Nanobody substitutions at the surface of a peptidyl-prolyl isomerase

The target was a peptidyl-prolyl cis-trans isomerase from Bacteroidota.

Target sequence: MTESGSGLRYMIYEEGNGLTAKKGILATINYSIKVITGDIVYSSRQDGPLTFIVGKGEVISGLEEGILLLNVGDKAKFIIPSHLAYGLVGDGNLIPAKTTLIYDIELLNLKQPN

Starting nanobody (VHH), numbered sequentially along the chain: QVQLQESGGGLVQAGGSLRLSCAASGNVPIVGIMGWYRQAPGKERELVAGINRVGDAKYADSVKGRFTISRDNAKNTVYLQMNSLKPEDTAVYYCAVNTHPLLISLDVFEYWGQGTQVTVSS

The predicted pose of the binder on its target:
């Protein structure tokens, strides 16, 4: 895995051939999120794919950084330390305080927002 | 499918108070972000306040210090305590929620209520 200056670790394990994500674009992803202990806490199978505008703070900062590394069709793993995720308090649900997360991400689509 | 039911709107004199509430129901066991928008006649809908599961809140500058958002997670219910009301607070107030667990923004919402009228007379 590669580690960025923020402490985000990542590996693109399947490469697509589509456009690269950039700030201001609408991205749609599949995801599976585990705590570092291996329990899946959220998945797009349960909740549906996520669509969000890149660079607007709509998702945790680790994913904001990570999505910019992806092309449409990529599948990647991100290891996201808590300072890039839900920090000292967690998400008030399934993610505890001070928890490192594993994001398994597929970038499905990029589209200009209206 | 989420249904939102606002209550607590009405007519009030300037300087008065109202408390809005909104319960989320349907096939949604956990609501991530809850909030309030308002729309005055001839204006665009604007954020009033948003709140997450752990109580972090965001307010529009025009209501800071006068309005307080809170929530009851067990009831999937959000509240807006509106104090020191002004005629410019007159609007239809909309409850809004986001159920997607990955969204953390306090101003991005996917489900909206029907709205409740708040009228502040001078």
């Amino acid at each position: 895995m590669t580690e960025s200056g923020s402490g985000l670790r990542y590996m693109i394990y399947e490469e697509g051939n589509g456009l690269t994500a950039k700030k201001g674009i609408l991205a749609t992803i599949n995801y599976s999120i585990k705590v570092i202990t291996g329990d899946i806490v959220y998945s797009s199978r349960q909740d549906g794919p996520l669509t969000f505008i890149v660079g607007k703070g709509e998702v945790i900062s680790g994913l904001e950084e990570g999505i910019l590394l992806l092309n449409v069709g990529d599948k990647a793993k991100f290891i996201i330390p808590s300072h890039l995720a839900y920090g000292l308090v967690g998400d008030g649900n399934l993610i505890p305080a001070k928890t490192t997360l594993i994001y398994d991400i597929e970038l499905l689509n990029l589209k200009q927002p209206n | 499918q989420v249904q939102l039911q606002e209550s607590g709107g009405g007519l009030v004199q300037a300087g008065g108070s109202l408390r809005l509430s909104c319960a989320a129901s349907g096939n949604v066991p956990i609501v991530g972000i809850m909030g309030w928008y308002r729309q005055a006649p001839g204006k665009e809908r604007e954020l009033v306040a948003g709140i997450n599961r752990v109580g972090d809140a965001k307010y529009a500058d025009s209501v800071k210090g006068r309005f307080t958002i809170s929530r009851d997670n067990a009831k999937n219910t959000v509240y807006l305590q509106m104090n020191s009301l002004k005629p410019e607070d007159t609007a239809v107030y909309y409850c809004a929620v986001n159920t997607h667990p990955l969204l953390i923004s306090l101003d991005v919402f996917e489900y909206w209520g029907q709205g409740t009228q708040v009228t502040v007379s001078s």

Every effect reported here was computed from a predicted complex, so neither structures nor outcomes were measured.

V54M, in the binder's CDR2, ranked about level with the starting design. Val54 had only grazed target Gly90, Asp91 and Gly92, whereas the longer methionine lay against target Tyr86, Val89 and Asp91. Binder Ile104 meanwhile lost its contact with Tyr86, so the gain may have been offset. The starting sequence remained the working design.

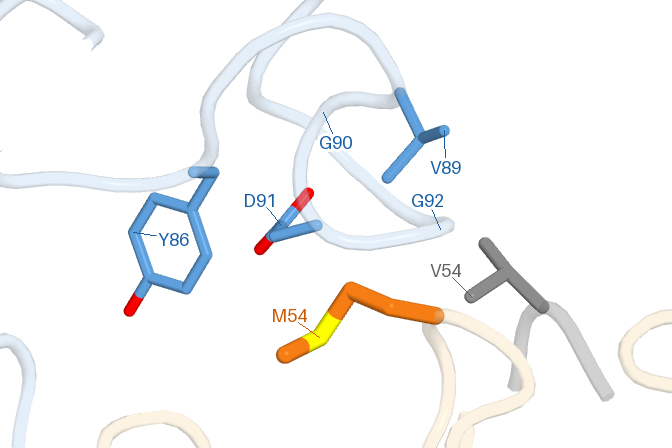
V54M near target Tyr86, Val89 and Asp91, with the old side chain gray, the new one orange and target residues blue. In every panel, a dashed line is a polar contact in that particular model; a bond that most other predictions lack is treated as absent in the text.

L103Y, in CDR3, left the ranking essentially unchanged and was not kept. Tyrosine preserved leucine's contacts with target Leu50 and Glu58 and added a hydrogen bond to the backbone of target Thr51, while binder Ile30 lost touch with target Asn93. A new hydrogen bond often replaces one to water, which may explain the lack of benefit.

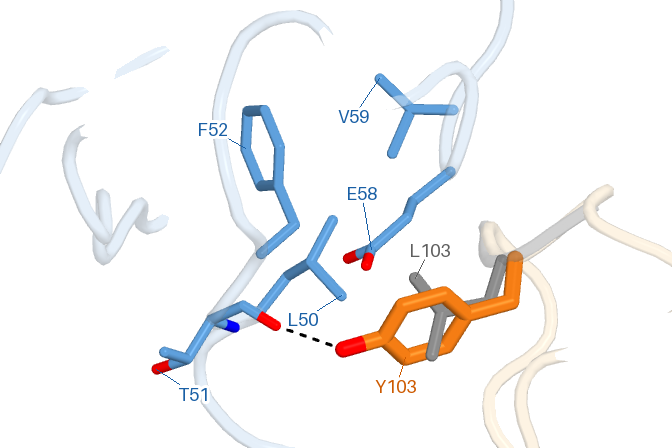
L103Y beside target Leu50, Thr51 and Glu58.

V31I, in CDR1, outperformed the starting sequence in silico and became the working design. Neither valine nor isoleucine made a lasting contact with the target, and elsewhere binder Leu103 lost its packing against target Glu58. The contacts did not explain the improvement.

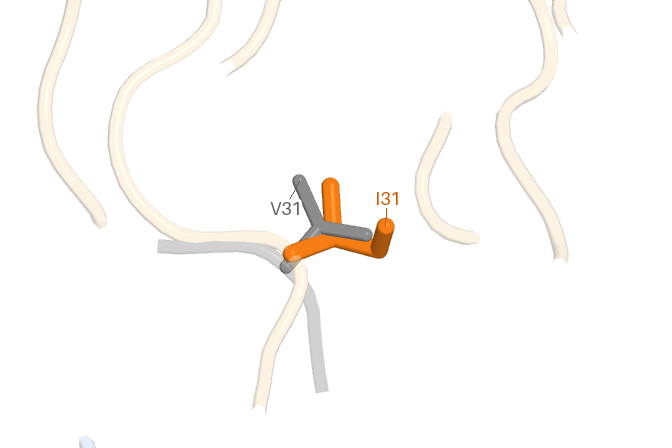
V31I, with no target residue close enough to be drawn.

P29Q+R53N+S105D, with one substitution in each CDR, scored far below the working design and was discarded. Binder Pro29 had rested on target Asp47, Arg53 had hydrogen-bonded to the backbone of target Gly92, and Ser105 had lain against target Glu58. The variant could not be placed reliably on the target, so its contacts were unknown. Repulsion between the new aspartate and Glu58 was plausible, but no substitution could be blamed alone.

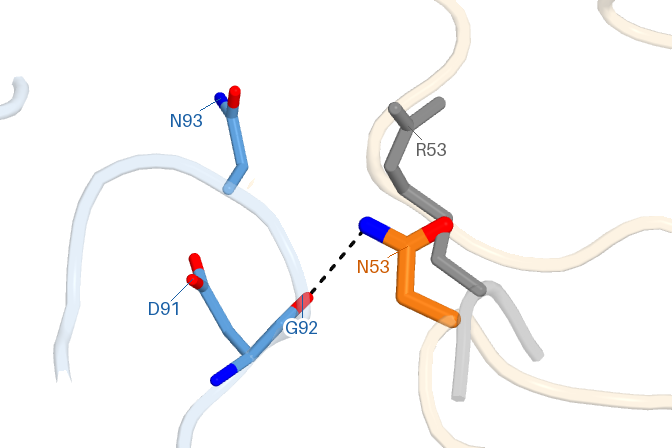
R53N with target Asp91, Gly92 and Asn93.

L103V+S105R, both in CDR3, was predicted to strengthen binding, and the pair entered the working design. Leu103 had packed against target Leu50, but valine only brushed Leu50 and Glu58. Arg105 kept serine's contact with Glu58, reached target Gly57 and hydrogen-bonded to the backbone of target Lys56. Binder His100 lost a hydrogen bond to the backbone of target Gly48. Arginine's reach and positive charge may have suited this glutamate-bearing loop, although the two substitutions were not tested separately.

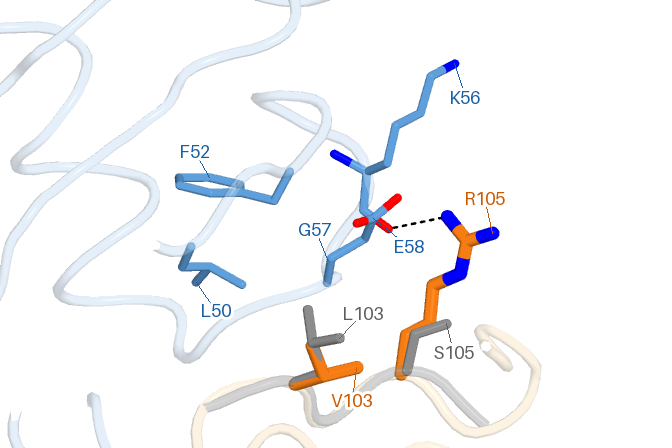
L103V+S105R among target Leu50, Lys56, Gly57 and Glu58.

V28I+G32K+R105A, spanning CDR1 and CDR3, ranked worse and was set aside. Binder position 28 had no stable target contact before or after, while Lys32 formed a salt bridge with target Asp91 that glycine could not make. Ala105 still touched target Glu58 but gave up the Lys56 hydrogen bond and the Gly57 contact. That loss may have outweighed the salt bridge, though the CDR1 changes could have carried costs of their own.

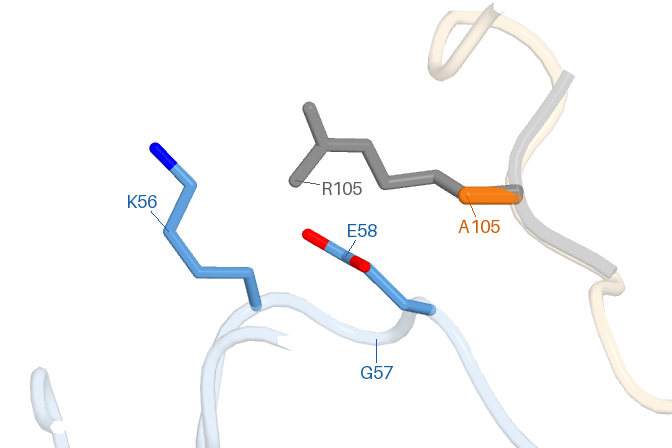
R105A next to target Lys56, Gly57 and Glu58.

I104E, in CDR3, underperformed by a wide margin in silico and was rejected. Like isoleucine, glutamate made a backbone-to-backbone hydrogen bond with target Glu58 and sat against target Val59, Ile60 and Tyr86. It even added a hydrogen bond to Tyr86. The likely penalty was stripping water from a carboxylate among largely nonpolar side chains, a cost that one hydrogen bond seldom repays.

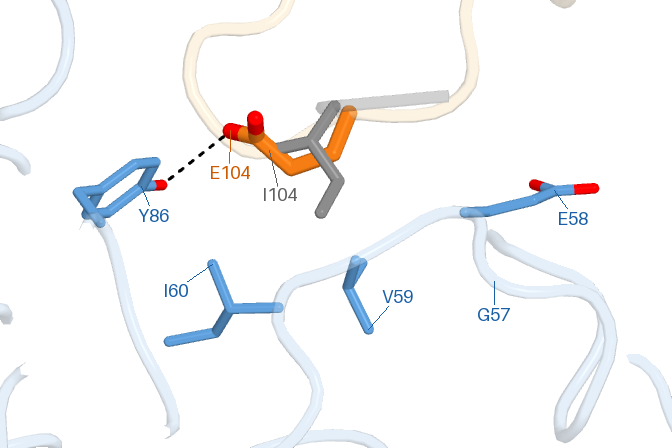
I104E with target Glu58, Val59, Ile60 and Tyr86.

V103R, also in CDR3, scored on a par with the working design and was not adopted. Where valine had made only glancing contact, arginine packed against target Leu50, hydrogen-bonded to the Thr51 backbone and formed a salt bridge with Glu58. Binder Val108, however, lost its contact with Glu58. As with tyrosine earlier, extra polar contacts from position 103 brought no predicted advantage.

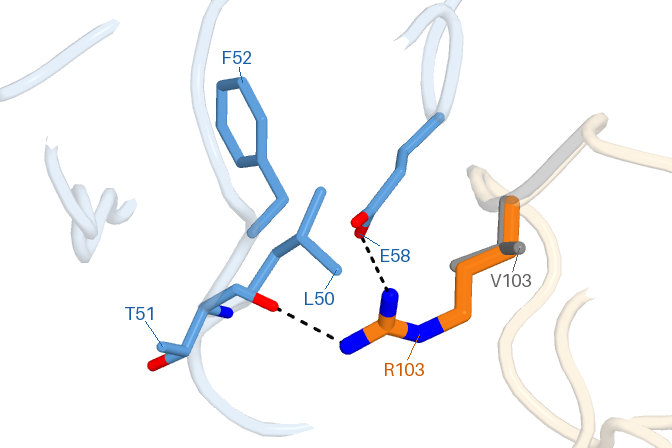
V103R alongside target Leu50, Thr51 and Glu58.

With I30S, in CDR1, the ranking held steady, and isoleucine was retained. Serine exchanged packing against target Asn93 for a hydrogen bond to it, and binder Arg53 gained a contact with the same residue. The two ways of meeting this asparagine appeared roughly equivalent.

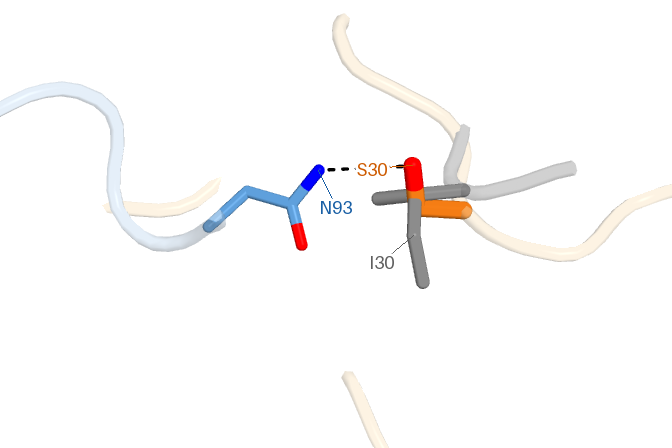
I30S beside target Asn93.

V54G+L102F+R105Y, across CDR2 and CDR3, ranked far worse and was dropped. No dependable arrangement of the complex emerged. In the working design, Val54 had touched target Val89, Leu102 had nestled against target Tyr31, Ile33 and Leu50, and Arg105 had engaged the target loop from Lys56 to Glu58. Glycine removed a side chain, phenylalanine added rigid bulk and tyrosine removed a charge, and any of these could have contributed.

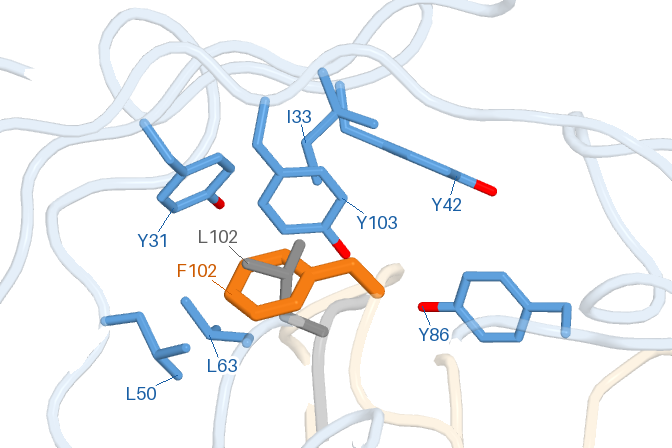
L102F among target Tyr31, Ile33, Tyr42 and Leu50.

V54I+P101R, in the same two loops, was predicted to weaken binding greatly and was not carried forward. Ile54 maintained the contact with target Val89. Arg101 kept proline's packing against target Tyr42 and Asp47 and added a salt bridge to Asp47, but neighboring binder His100 lost its hydrogen bond to target Tyr31. Proline restricts the backbone, so replacing it may have loosened a useful CDR3 shape, although an effect of V54I could not be excluded.

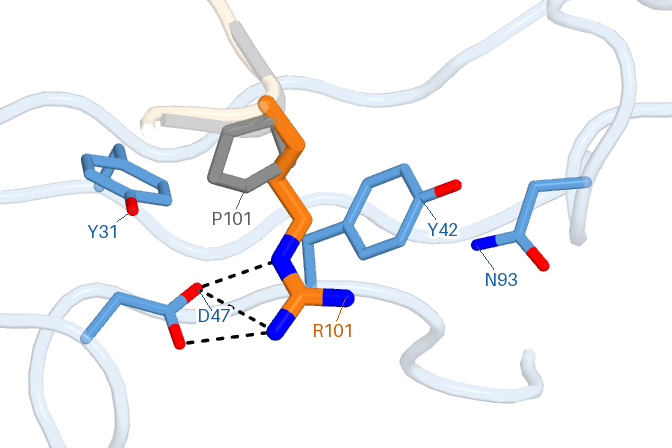
P101R with target Tyr31, Tyr42 and Asp47.

The CDR3 variant L102F+I104T+V108I scored far below the working design, which stayed as it was. The substitutions altered the side chains facing target Tyr31, Ile33 and Leu50 (from binder position 102), Val59, Ile60 and Tyr86 (from 104), and Glu58 (from 108). The modelled placement was too uncertain to show new contacts. Both variants containing Phe102 ended this way, suggesting crowding without isolating it. Threonine also introduced a hydroxyl at a position with nonpolar surroundings.

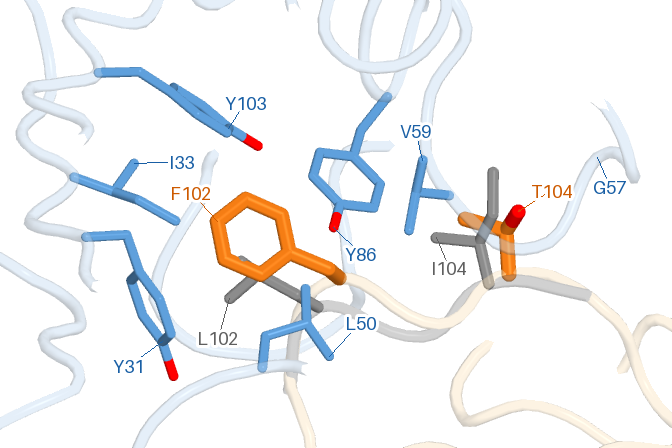
L102F+I104T near target Tyr31, Ile33, Leu50, Val59 and Tyr86.

V54A+L102G+R105S, which shortened side chains in CDR2 and CDR3, underperformed heavily in silico and was discarded. Ala54 no longer reached target Val89. Gly102 lost leucine's packing against target Tyr31, Ile33 and Leu50, and its backbone instead hydrogen-bonded to target Tyr86 and the Ile60 backbone. Ser105 still touched target Glu58 and paired with its backbone, but let go of Lys56 and Gly57.

Neighboring binder residues shifted too. His100 gained contact with target Asp47 and a hydrogen bond to the Pro49 backbone, Pro101 traded Asp47 for target Tyr31, and Ile104 left target Tyr86. CDR3 seemed to have settled differently, with new hydrogen bonds that did not make up for the lost nonpolar packing.

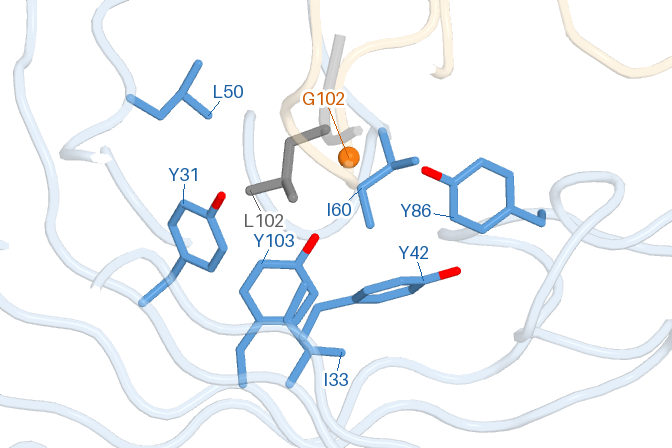
L102G with target Tyr31, Ile33, Leu50, Ile60 and Tyr86.

I104L, in CDR3, ranked far worse and was not kept. Leucine retained the backbone hydrogen bond with target Glu58 and the packing against Val59, Ile60 and Tyr86, so the contacts offered no explanation. Shape may have mattered: isoleucine branches at the beta carbon, which favors an extended backbone, whereas leucine branches one carbon farther out.

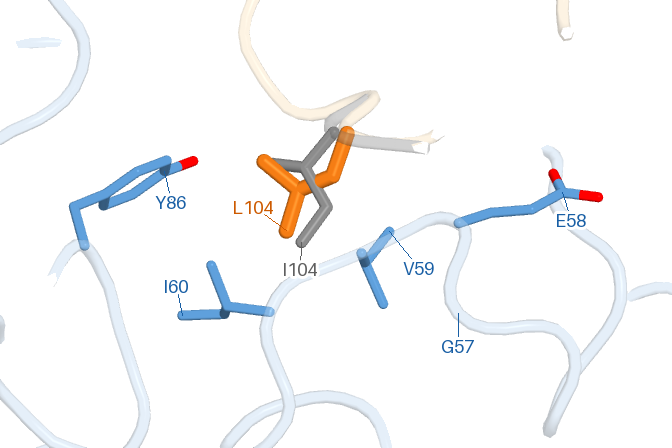
I104L beside target Glu58, Val59, Ile60 and Tyr86.

G32N+I104V+F109M, in CDR1 and CDR3, scored above the working design and replaced it. Binder positions 32 and 109 had no persistent target contact before or after. Val104 preserved the backbone pairing with target Glu58 and the packing against Val59, Ile60 and Tyr86. Valine, like isoleucine, is both nonpolar and beta-branched, a combination that glutamate, threonine and leucine lack. This may explain why it was accommodated, but the gain could not be assigned to any one substitution.

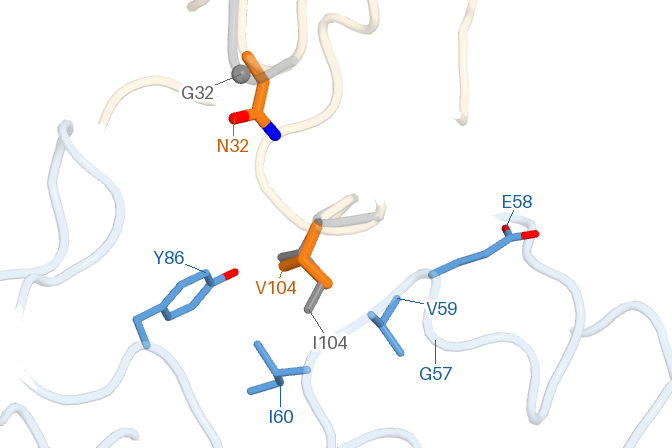
G32N+I104V, with target Glu58, Val59, Ile60 and Tyr86.

I30T+V103A, again in CDR1 and CDR3, was predicted to weaken binding and was rejected. Thr30 replaced packing against target Asn93 with a hydrogen bond, as serine had. Ala103 lost valine's light touch on target Leu50 and only skimmed Glu58. Binder Val104 gained contact with Glu58 but lost target Ile60, and binder Val108 lost Glu58. Since I30S had been neutral, a disturbance of CDR3 by the small alanine seemed the likelier cause, though it was not isolated.

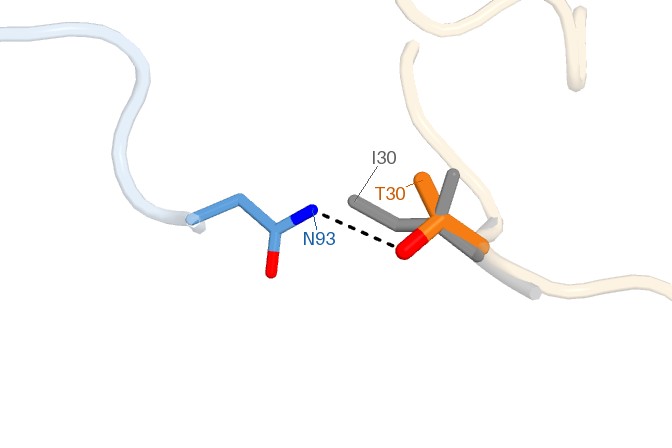
I30T next to target Asn93.

The best design overall carried V31I+G32N+L103V+I104V+S105R+F109M. It ranked far better than the start, and its interface was predicted with confidence.

Final sequence: QVQLQESGGGLVQAGGSLRLSCAASGNVPIINIMGWYRQAPGKERELVAGINRVGDAKYADSVKGRFTISRDNAKNTVYLQMNSLKPEDTAVYYCAVNTHPLVVRLDVMEYWGQGTQVTVSS

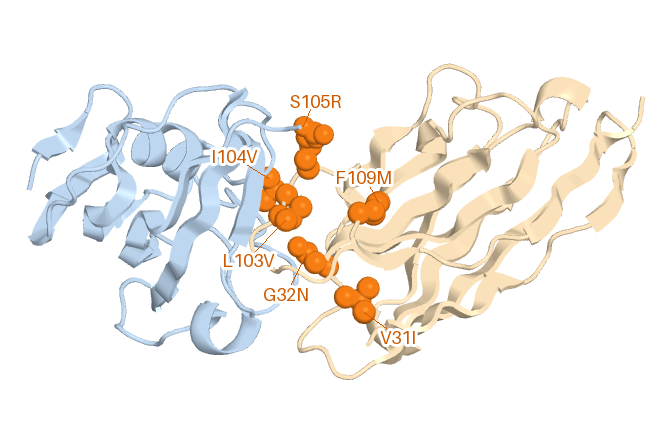
The whole final complex, with the target pale blue, the binder pale orange and side chains that differ from the start as orange spheres.

The predictions favored an interface carried mainly by CDR3. Binder His100 hydrogen-bonded to target Tyr31, Pro101 rested on target Tyr42 and Asp47, and Leu102 presented an aliphatic side chain to target Tyr31, Ile33, Tyr42 and Leu50. Binder position 104 did best with a nonpolar, beta-branched residue, valine or isoleucine, set against target Val59, Ile60 and Tyr86 while its backbone paired with Glu58. The best designs also had a long, positive arginine at 105, reaching the backbone of target Lys56, and valine at 108 against Glu58. From the other loops, binder Ile30, Arg53 and Val54 met target Asn93, Gly92 and Val89, respectively.

The predictions tolerated serine at binder position 30, methionine at 54, and tyrosine or arginine at 103. They argued most directly against glutamate or leucine at 104 and, through combined variants only, against replacing Pro101, Leu102 or Arg105 or shrinking position 103 to alanine. Overall, they favored preserving the shape and nonpolar fit of CDR3 over adding salt bridges or hydrogen bonds at its expense.